User: The target is a DUF1330 domain-containing protein from Pseudomonadota: MTAYLIVYRETPVTDPEAIAEYSRRNQENAPASQAQFSVVPRVVYGKAEGLEGPTPDGVVMLEFPTVEAARGWYESEAYQQAIPFRLKAAKWRVVLVEGLG
The starting nanobody, numbered sequentially along its chain, is: QVQLQESGGGLVQAGGSLRLSCAASGNTFSVKTMGWYRQAPGKERELVASILRDGDTDYADSVKGRFTISRDNAKNTVYLQMNSLKPEDTAVYYCAAGLSQSARLEDLAFDFFGYWGQGTQVTVSS

Predicted complex (target, then binder):
Amino acid sequence: MTAYLIVYRETPVTDPEAIAEYSRRNQENAPASQAQFSVVPRVVYGKAEGLEGPTPDGVVMLEFPTVEAARGWYESEAYQQAIPFRLKAAKWRVVLVEGLG
Amino acid sequence: QVQLQESGGGLVQAGGSLRLSCAASGNTFSVKTMGWYRQAPGKERELVASILRDGDTDYADSVKGRFTISRDNAKNTVYLQMNSLKPEDTAVYYCAAGLSQSARLEDLAFDFFGYWGQGTQVTVSS
């Protein structure tokens, strides 16, 4: 079953250097992540509208071929080492959800 | 595949100007953002300017007011006008392209800039 990882940035960025470090690490790791986990971006900070409740500051949606691939990416050493920089920079809600396919 | 070709680098004296160009070719349909990174010797690569297909831009604080990014969508080309150049602007400048639908530098954290040019050297002498 396909899986989706939906990332909500709930607040503006308050630590630009931290988010820049997170970005740099992701860019360095992206070829390996795409090869190992088959990640496909479906939403990358497209304009969002909060139809009920507050609008998040940004939304990313990543598609994976399986829940296991999505969890594997999230729990990978490379990504886990990047997470503290992301958490320092803003408030987030991250959801892993199984799709229909 | 997307190929990026930079041009316009060179040697310039402090206070001078250069204009960098980056032409994108190949399967450019999915390219939403383009931008310029730079890497000075012994330093980490930094994003200095980005531009969205609709013209929205963002800049690093170190270059605001001196650098201007622009694009010609018909030519799939972005430009970086660099004015009031300083020795600390000396670096290899790389063009990059990605999927983000936002120009904000802080939004590029999940933008897999999978396409990079070969880089062009900018040297600013005192």

Model: Every structure and binding change here is a computed prediction, not an observation.

User: Do K32P and G114D confer improved recognition of the target?

Model: Yes, predicted recognition improves, and this design becomes the current lead. In CDR3, G114 has no lasting contact, whereas D114 hydrogen-bonds to target Q27, whose amide suits a carboxylate partner. Position 32, in CDR1, makes no stable contact before or after. The new bond may help, but the substitutions' effects cannot be separated.

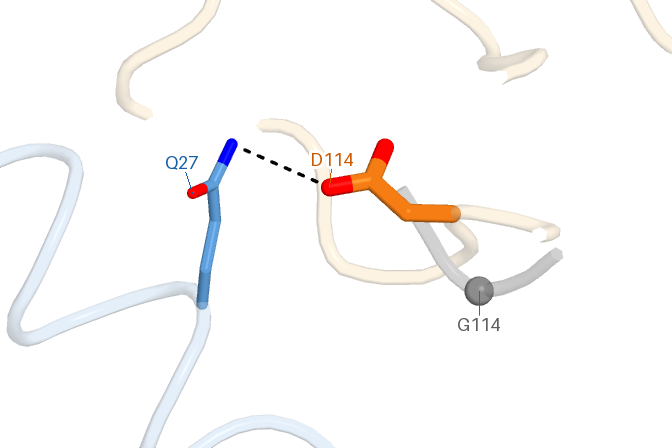
G114D beside target Q27, with the old side chain gray, the new one orange and target residues blue. The close-ups each come from a single predicted structure, whose polar contacts are dashed; the discussion ignores those that don't recur across predictions.

User: True or false: the Q101N, D107G variant binds less tightly than the current lead.

Model: True, it is predicted to bind far less tightly. In the lead's CDR3, Q101 hydrogen-bonds to the backbone of target V44, while D107 forms a salt bridge with target R9 and rests against Y45. Shortening one and removing the other's side chain may weaken both attachments, but the variant has no reliable modelled pose.

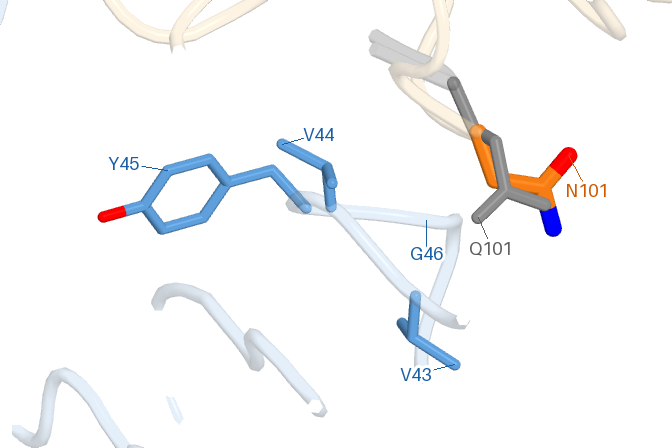
Q101N with target V43, V44, Y45 and G46.

User: Tighter or looser binding after L99E, R104W and L108T?

Model: Much looser, by prediction, again without a trustworthy pose. E99 puts a charge where leucine meets the nonpolar target P41, and W104 cannot reproduce arginine's salt bridge with target D57. Either could be costly. L108 only grazes the target to begin with.

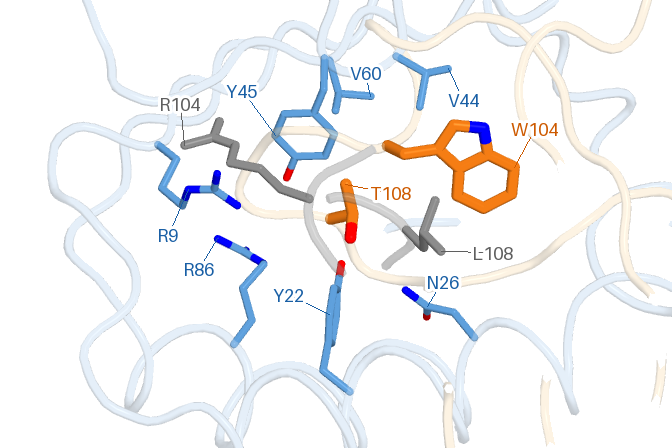
R104W and L108T laid onto the earlier design's pose, with target R9, Y22, N26, V44, Y45, V60 and R86.

User: Tell me whether the D107E, A109F variant gains or loses affinity.

Model: It loses a great deal of predicted affinity. E107 keeps the salt bridge with target R9 but approaches the like-charged target D57. A109 nestles against target I19, Y22 and S23, whereas F109 merely brushes V44, suggesting that the loop sits differently. Binder R104 also loses its hydrogen bond to the D57 backbone.

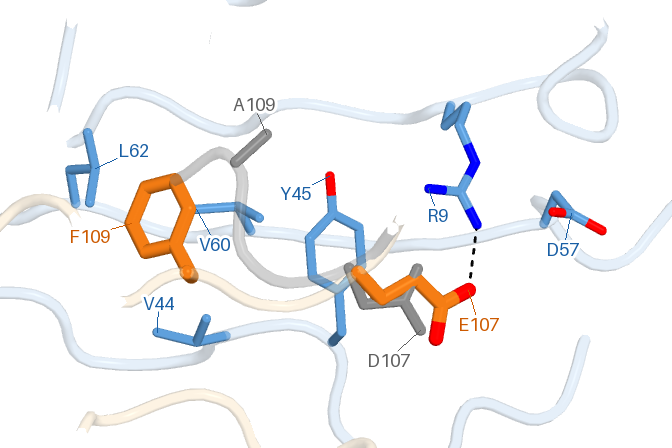
A109F and D107E near target R9, V44, Y45, D57, V60 and L62, with the old binder laid onto the new pose.

User: Evaluate how F29S and F113L affect this binder compared with the current lead.

Model: It probably outperforms the lead in predicted binding, and takes its place. Position 29, in CDR1, has no steady contact either way. In CDR3, F113 lies against target Q34 and P41, while the smaller L113 only skims Q34. The contacts do not explain the gain.

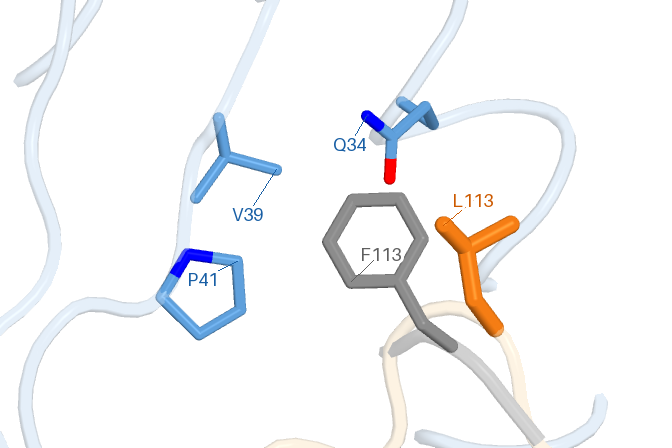
F113L with target Q34, V39 and P41.

User: Do S102D and D107E undermine what the current lead already does well?

Model: Yes, they severely undermine predicted binding. Position 102 just grazes target Y45 either way. E107 still pairs with target R9, but its extra methylene again brings negative charge near D57. Hydrogen bonds from the binder's framework Y37 to target Q27 and from binder Q101 to the target V44 backbone disappear, hinting at a wider shift.

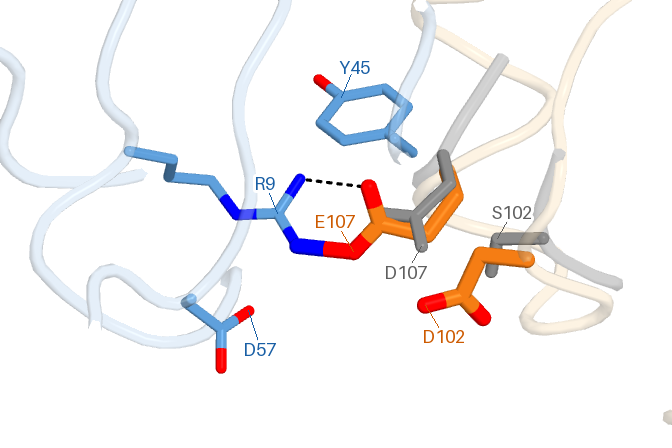
D107E and S102D with target R9, Y45 and D57.

User: Do R104Q and F110Y confer improved recognition?

Model: No, predicted recognition worsens sharply. Neutral Q104 gives up arginine's salt bridge and hydrogen bond with target D57. F110 sits against target V7, Y22 and V60, but Y110 only brushes S23, N26 and Q27. That largely nonpolar site may not accommodate a hydroxyl, though the loss at 104 could also displace the loop.

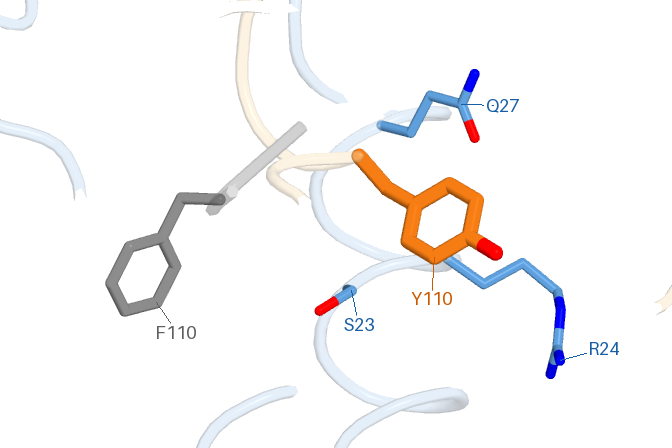
F110Y near target S23, R24 and Q27, with the old binder laid onto the new pose.

User: True or false: the R104Y, E106K, L113Y variant binds less tightly than the current lead.

Model: True, its predicted binding is far weaker. Y104 loses arginine's hold on target D57. K106 keeps glutamate's contact with target V13 and pairs with D57 itself, but brings positive charge near R9. Y113 gains contact with target Q34 and P41 and a hydrogen bond to the V39 backbone, evidently without making up the loss.

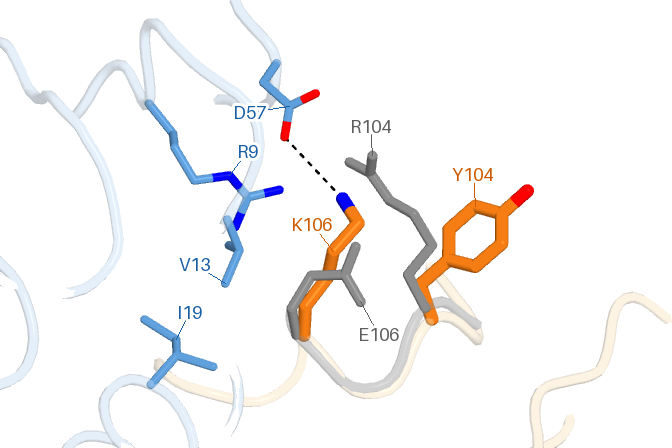
E106K and R104Y with target R9, V13, I19 and D57.

User: Tighter or looser binding after D107Q and D114E?

Model: Far looser, as modelled. E114 preserves the hydrogen bond to target Q27. Q107 stays against target Y45 and hydrogen-bonds to the D57 backbone, but lacks the charge for a salt bridge with R9. That loss is the likelier cause.

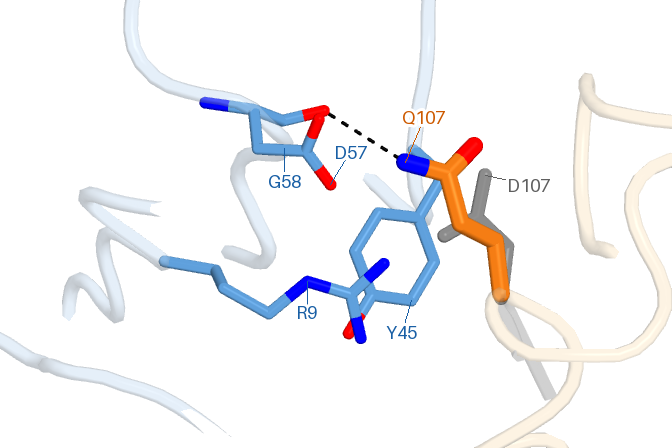
D107Q with target R9, Y45, D57 and G58.

User: Tell me whether the S100L, D107E variant gains or loses affinity.

Model: It loses heavily in predicted affinity. Leucine adds bulk where S100 lightly touches target V44 and Y45, and glutamate lengthens the partner of target R9. No dependable pose emerges to show what happens, although D107E recurs in other large losses.

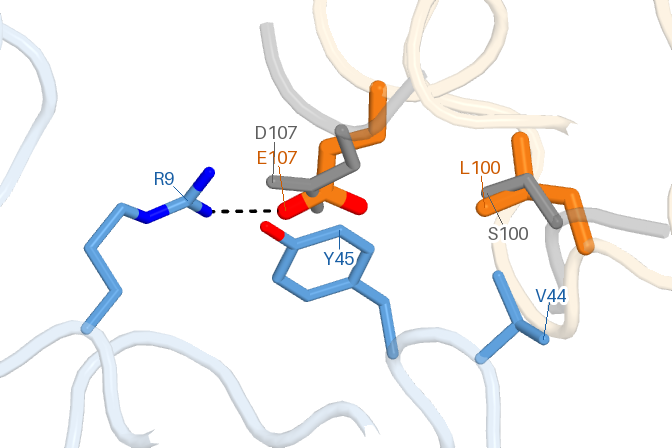
D107E and S100L with target R9, V44 and Y45.

User: Evaluate how S102I and D107W affect this binder compared with the current lead.

Model: It probably underperforms the lead, by a wide predicted margin. Isoleucine replaces a small serine at the edge of target Y45, and tryptophan puts a large, neutral ring in place of the acid paired with target R9. Crowding and lost charge pairing are plausible, but the pose is too uncertain to tell.

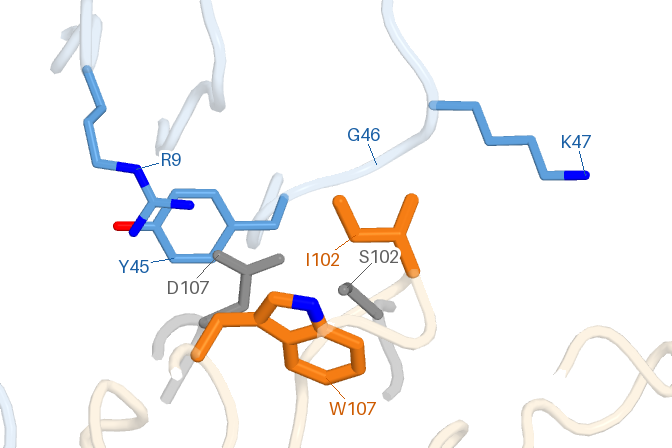
D107W and S102I with target R9, Y45, G46 and K47.

User: Do Q101N, A109Y and D111S undermine what the current lead already does well?

Model: Yes, predicted binding suffers greatly. N101 keeps the backbone-to-backbone bond with target V44 but loses glutamine's additional hydrogen bond and its close fit against V44 and G46, perhaps through shorter reach. Y109 meets target I19, A20 and S23, whereas A109 has no steady contact in this lead. Position 111 scarcely touches target Q27 either way.

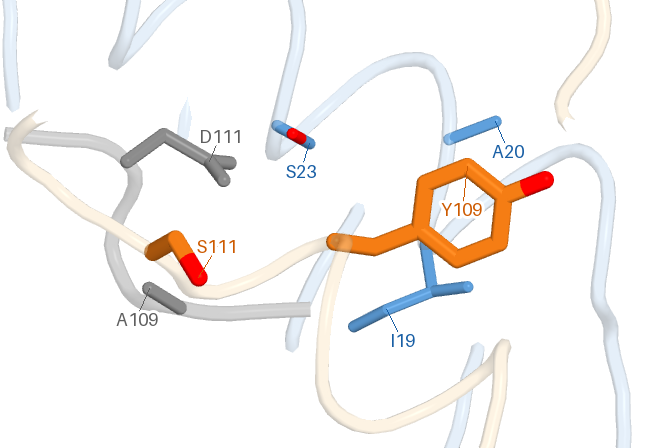
A109Y and D111S near target I19, A20 and S23, with the old binder laid onto the new pose.

User: Do L99A and E106L confer improved recognition?

Model: No, predicted recognition worsens. A99 still touches target P41, and L106 keeps target V13 while trading I19 for P16. Elsewhere, binder R104 loses its hydrogen bond to the target D57 backbone, and binder F110 loses target V7. The loop may be seated less well.

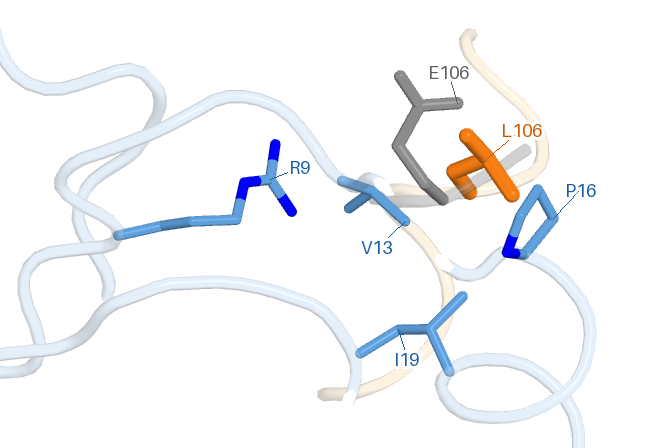
E106L with target R9, V13, P16 and I19.

User: True or false: the R104M, F110I variant binds less tightly than the current lead.

Model: True, and the predicted drop is large. Methionine is long like arginine but uncharged, and loses target D57. I110 leaves target V7, Y22 and V60 and only grazes Q27. Hydrophobicity alone may be insufficient at 110, although the change at 104 again confounds the comparison.

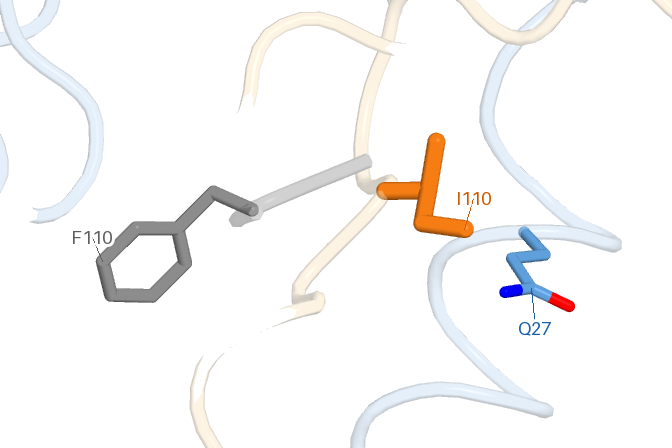
F110I near target Q27, with the old binder laid onto the new pose.

User: Tighter or looser binding after L99V, S100K and L108G?

Model: Tighter, by prediction, making this the current lead. V99 keeps the nonpolar contact with target P41, K100 lies against target V44 more fully than serine does, and position 108 still just skims target S23. Salt bridges appear between D54 in the binder's CDR2 and target K47, and between binder E106 and target R9, though E106 also nears D57. Glycine's flexibility may help the loop settle, but no substitution is isolated.

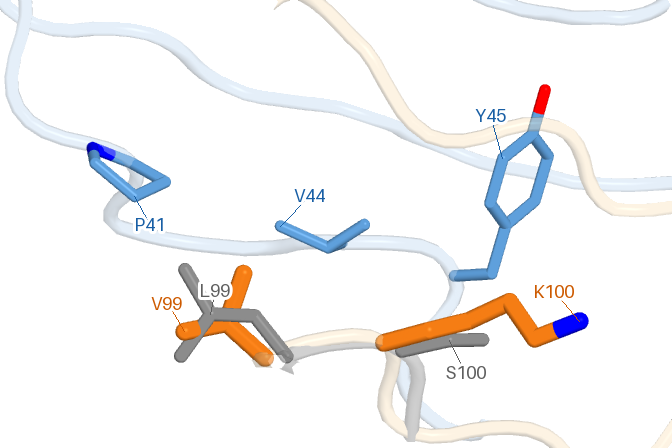
L99V and S100K with target P41, V44 and Y45.

User: Tell me whether the K100S, E106L, G108F variant gains or loses affinity.

Model: It loses predicted affinity. S100 gives up the closer contact with target V44. L106 lies against target V13, P16 and I19 but forfeits glutamate's salt bridge and backbone hydrogen bond with R9, while F108 finds no stable partner. The added nonpolar contact apparently does not repay these losses.

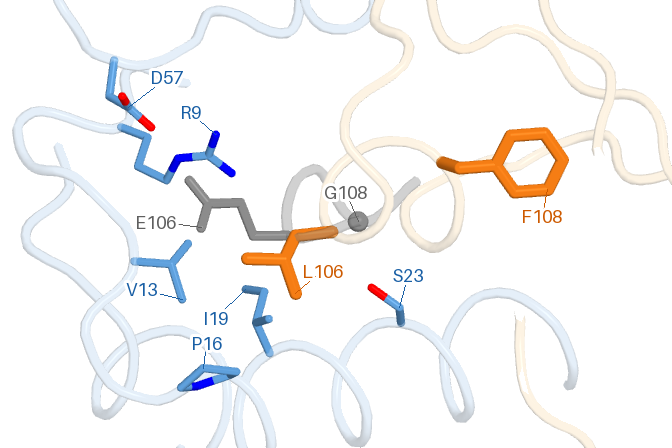
E106L and G108F with target R9, V13, P16, I19, S23 and D57.

User: Evaluate how E106D and D107Y affect this binder compared with the current lead.

Model: It probably underperforms the lead in predicted binding. D106 retains the bonds to target R9 but no longer reaches V13. Y107 spreads across target R9, Y45, D57 and G58 and hydrogen-bonds to the D57 backbone, at the expense of aspartate's salt bridge. Binder D54 also loses target K47. Broader contact seems a poor trade for charge pairing.

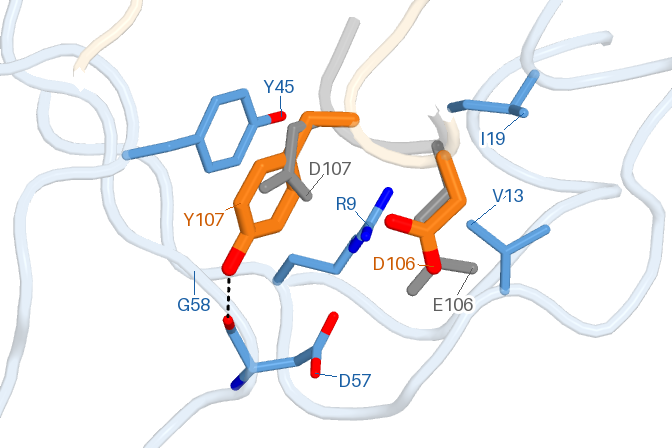
E106D and D107Y with target R9, V13, I19, Y45, D57 and G58.

User: Do D107Y and L113I undermine what the current lead already does well?

Model: Yes, predicted binding falls steeply. Y107 again loses the salt bridge with target R9 and bonds to the D57 backbone, while binder R104 loses its own bond there. Position 113 has no steady contact before or after, so tyrosine is the more visible suspect. The contacts leave unclear why this drop exceeds the previous one.

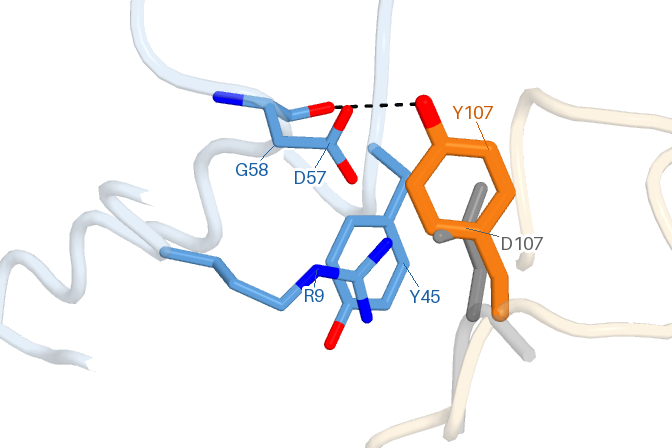
D107Y with target R9, Y45, D57 and G58.

User: Do V99L and G108K confer improved recognition?

Model: No, predicted recognition worsens. L99 meets target P41 as valine does. Unlike glycine, K108 reaches across target I19 and S23, and its backbone hydrogen-bonds to Y45. However, binder D107 moves near the like-charged target D57, and binder Y37 loses its bond to target Q27. The new contacts may cost the binder its fit elsewhere.

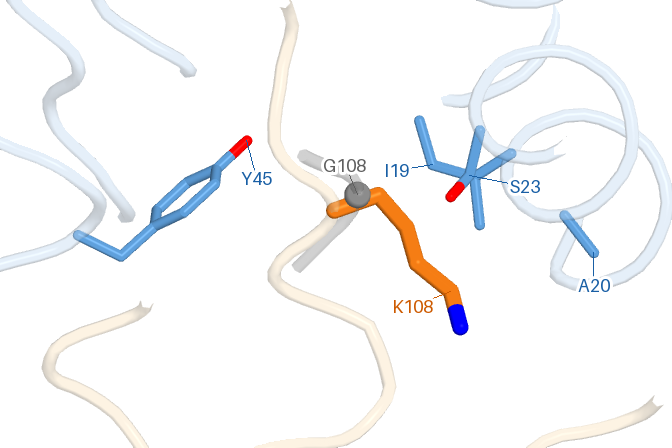
G108K with target I19, A20, S23 and Y45.

User: Which design is best overall, and what does this target want from a binder?

Model: The current lead, carrying F29S, K32P, L99V, S100K, L108G, F113L and G114D, is predicted to bind far better than the start, with a confidently modelled interface.

Its sequence is: QVQLQESGGGLVQAGGSLRLSCAASGNTSSVPTMGWYRQAPGKERELVASILRDGDTDYADSVKGRFTISRDNAKNTVYLQMNSLKPEDTAVYYCAAGVKQSARLEDGAFDFLDYWGQGTQVTVSS

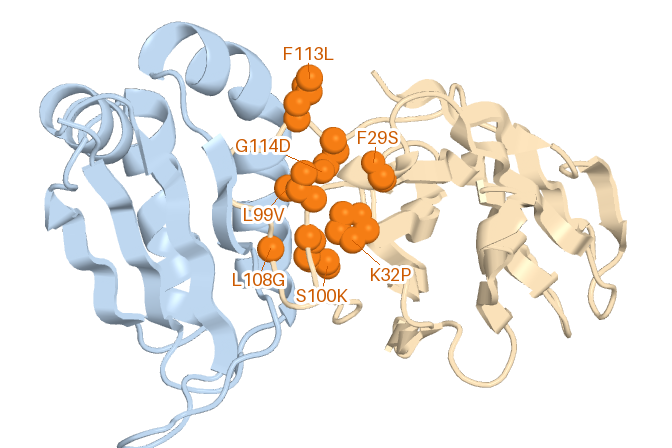
The final complex, with the target pale blue, the binder pale orange and side chains that differ from the start as orange spheres.

The predictions favor a CDR3 that matches the target's neighboring opposite charges: arginine at binder 104 for target D57, and glutamate at 106 and aspartate at 107 for target R9. They also favor phenylalanine at 110, lodged among target V7, Y22, V60, L62, W73 and R86, and glutamine at 101 bonding to the target V44 backbone.

Around that core, binder V99 and F112 offer nonpolar surfaces to target P41, and K100 rests against target V44. Binder Y37 and D114 hydrogen-bond to target Q27, while the acids E44 and D54 pair with target R24 and K47. The best design keeps 108 and 109 small.

The predictions disfavor losing the charge at 104, 106 or 107, lengthening 107 even to glutamate, shortening 101, replacing F110 and putting aromatic bulk at 109. Because substitutions always come in groups, these preferences are inferences from recurring patterns.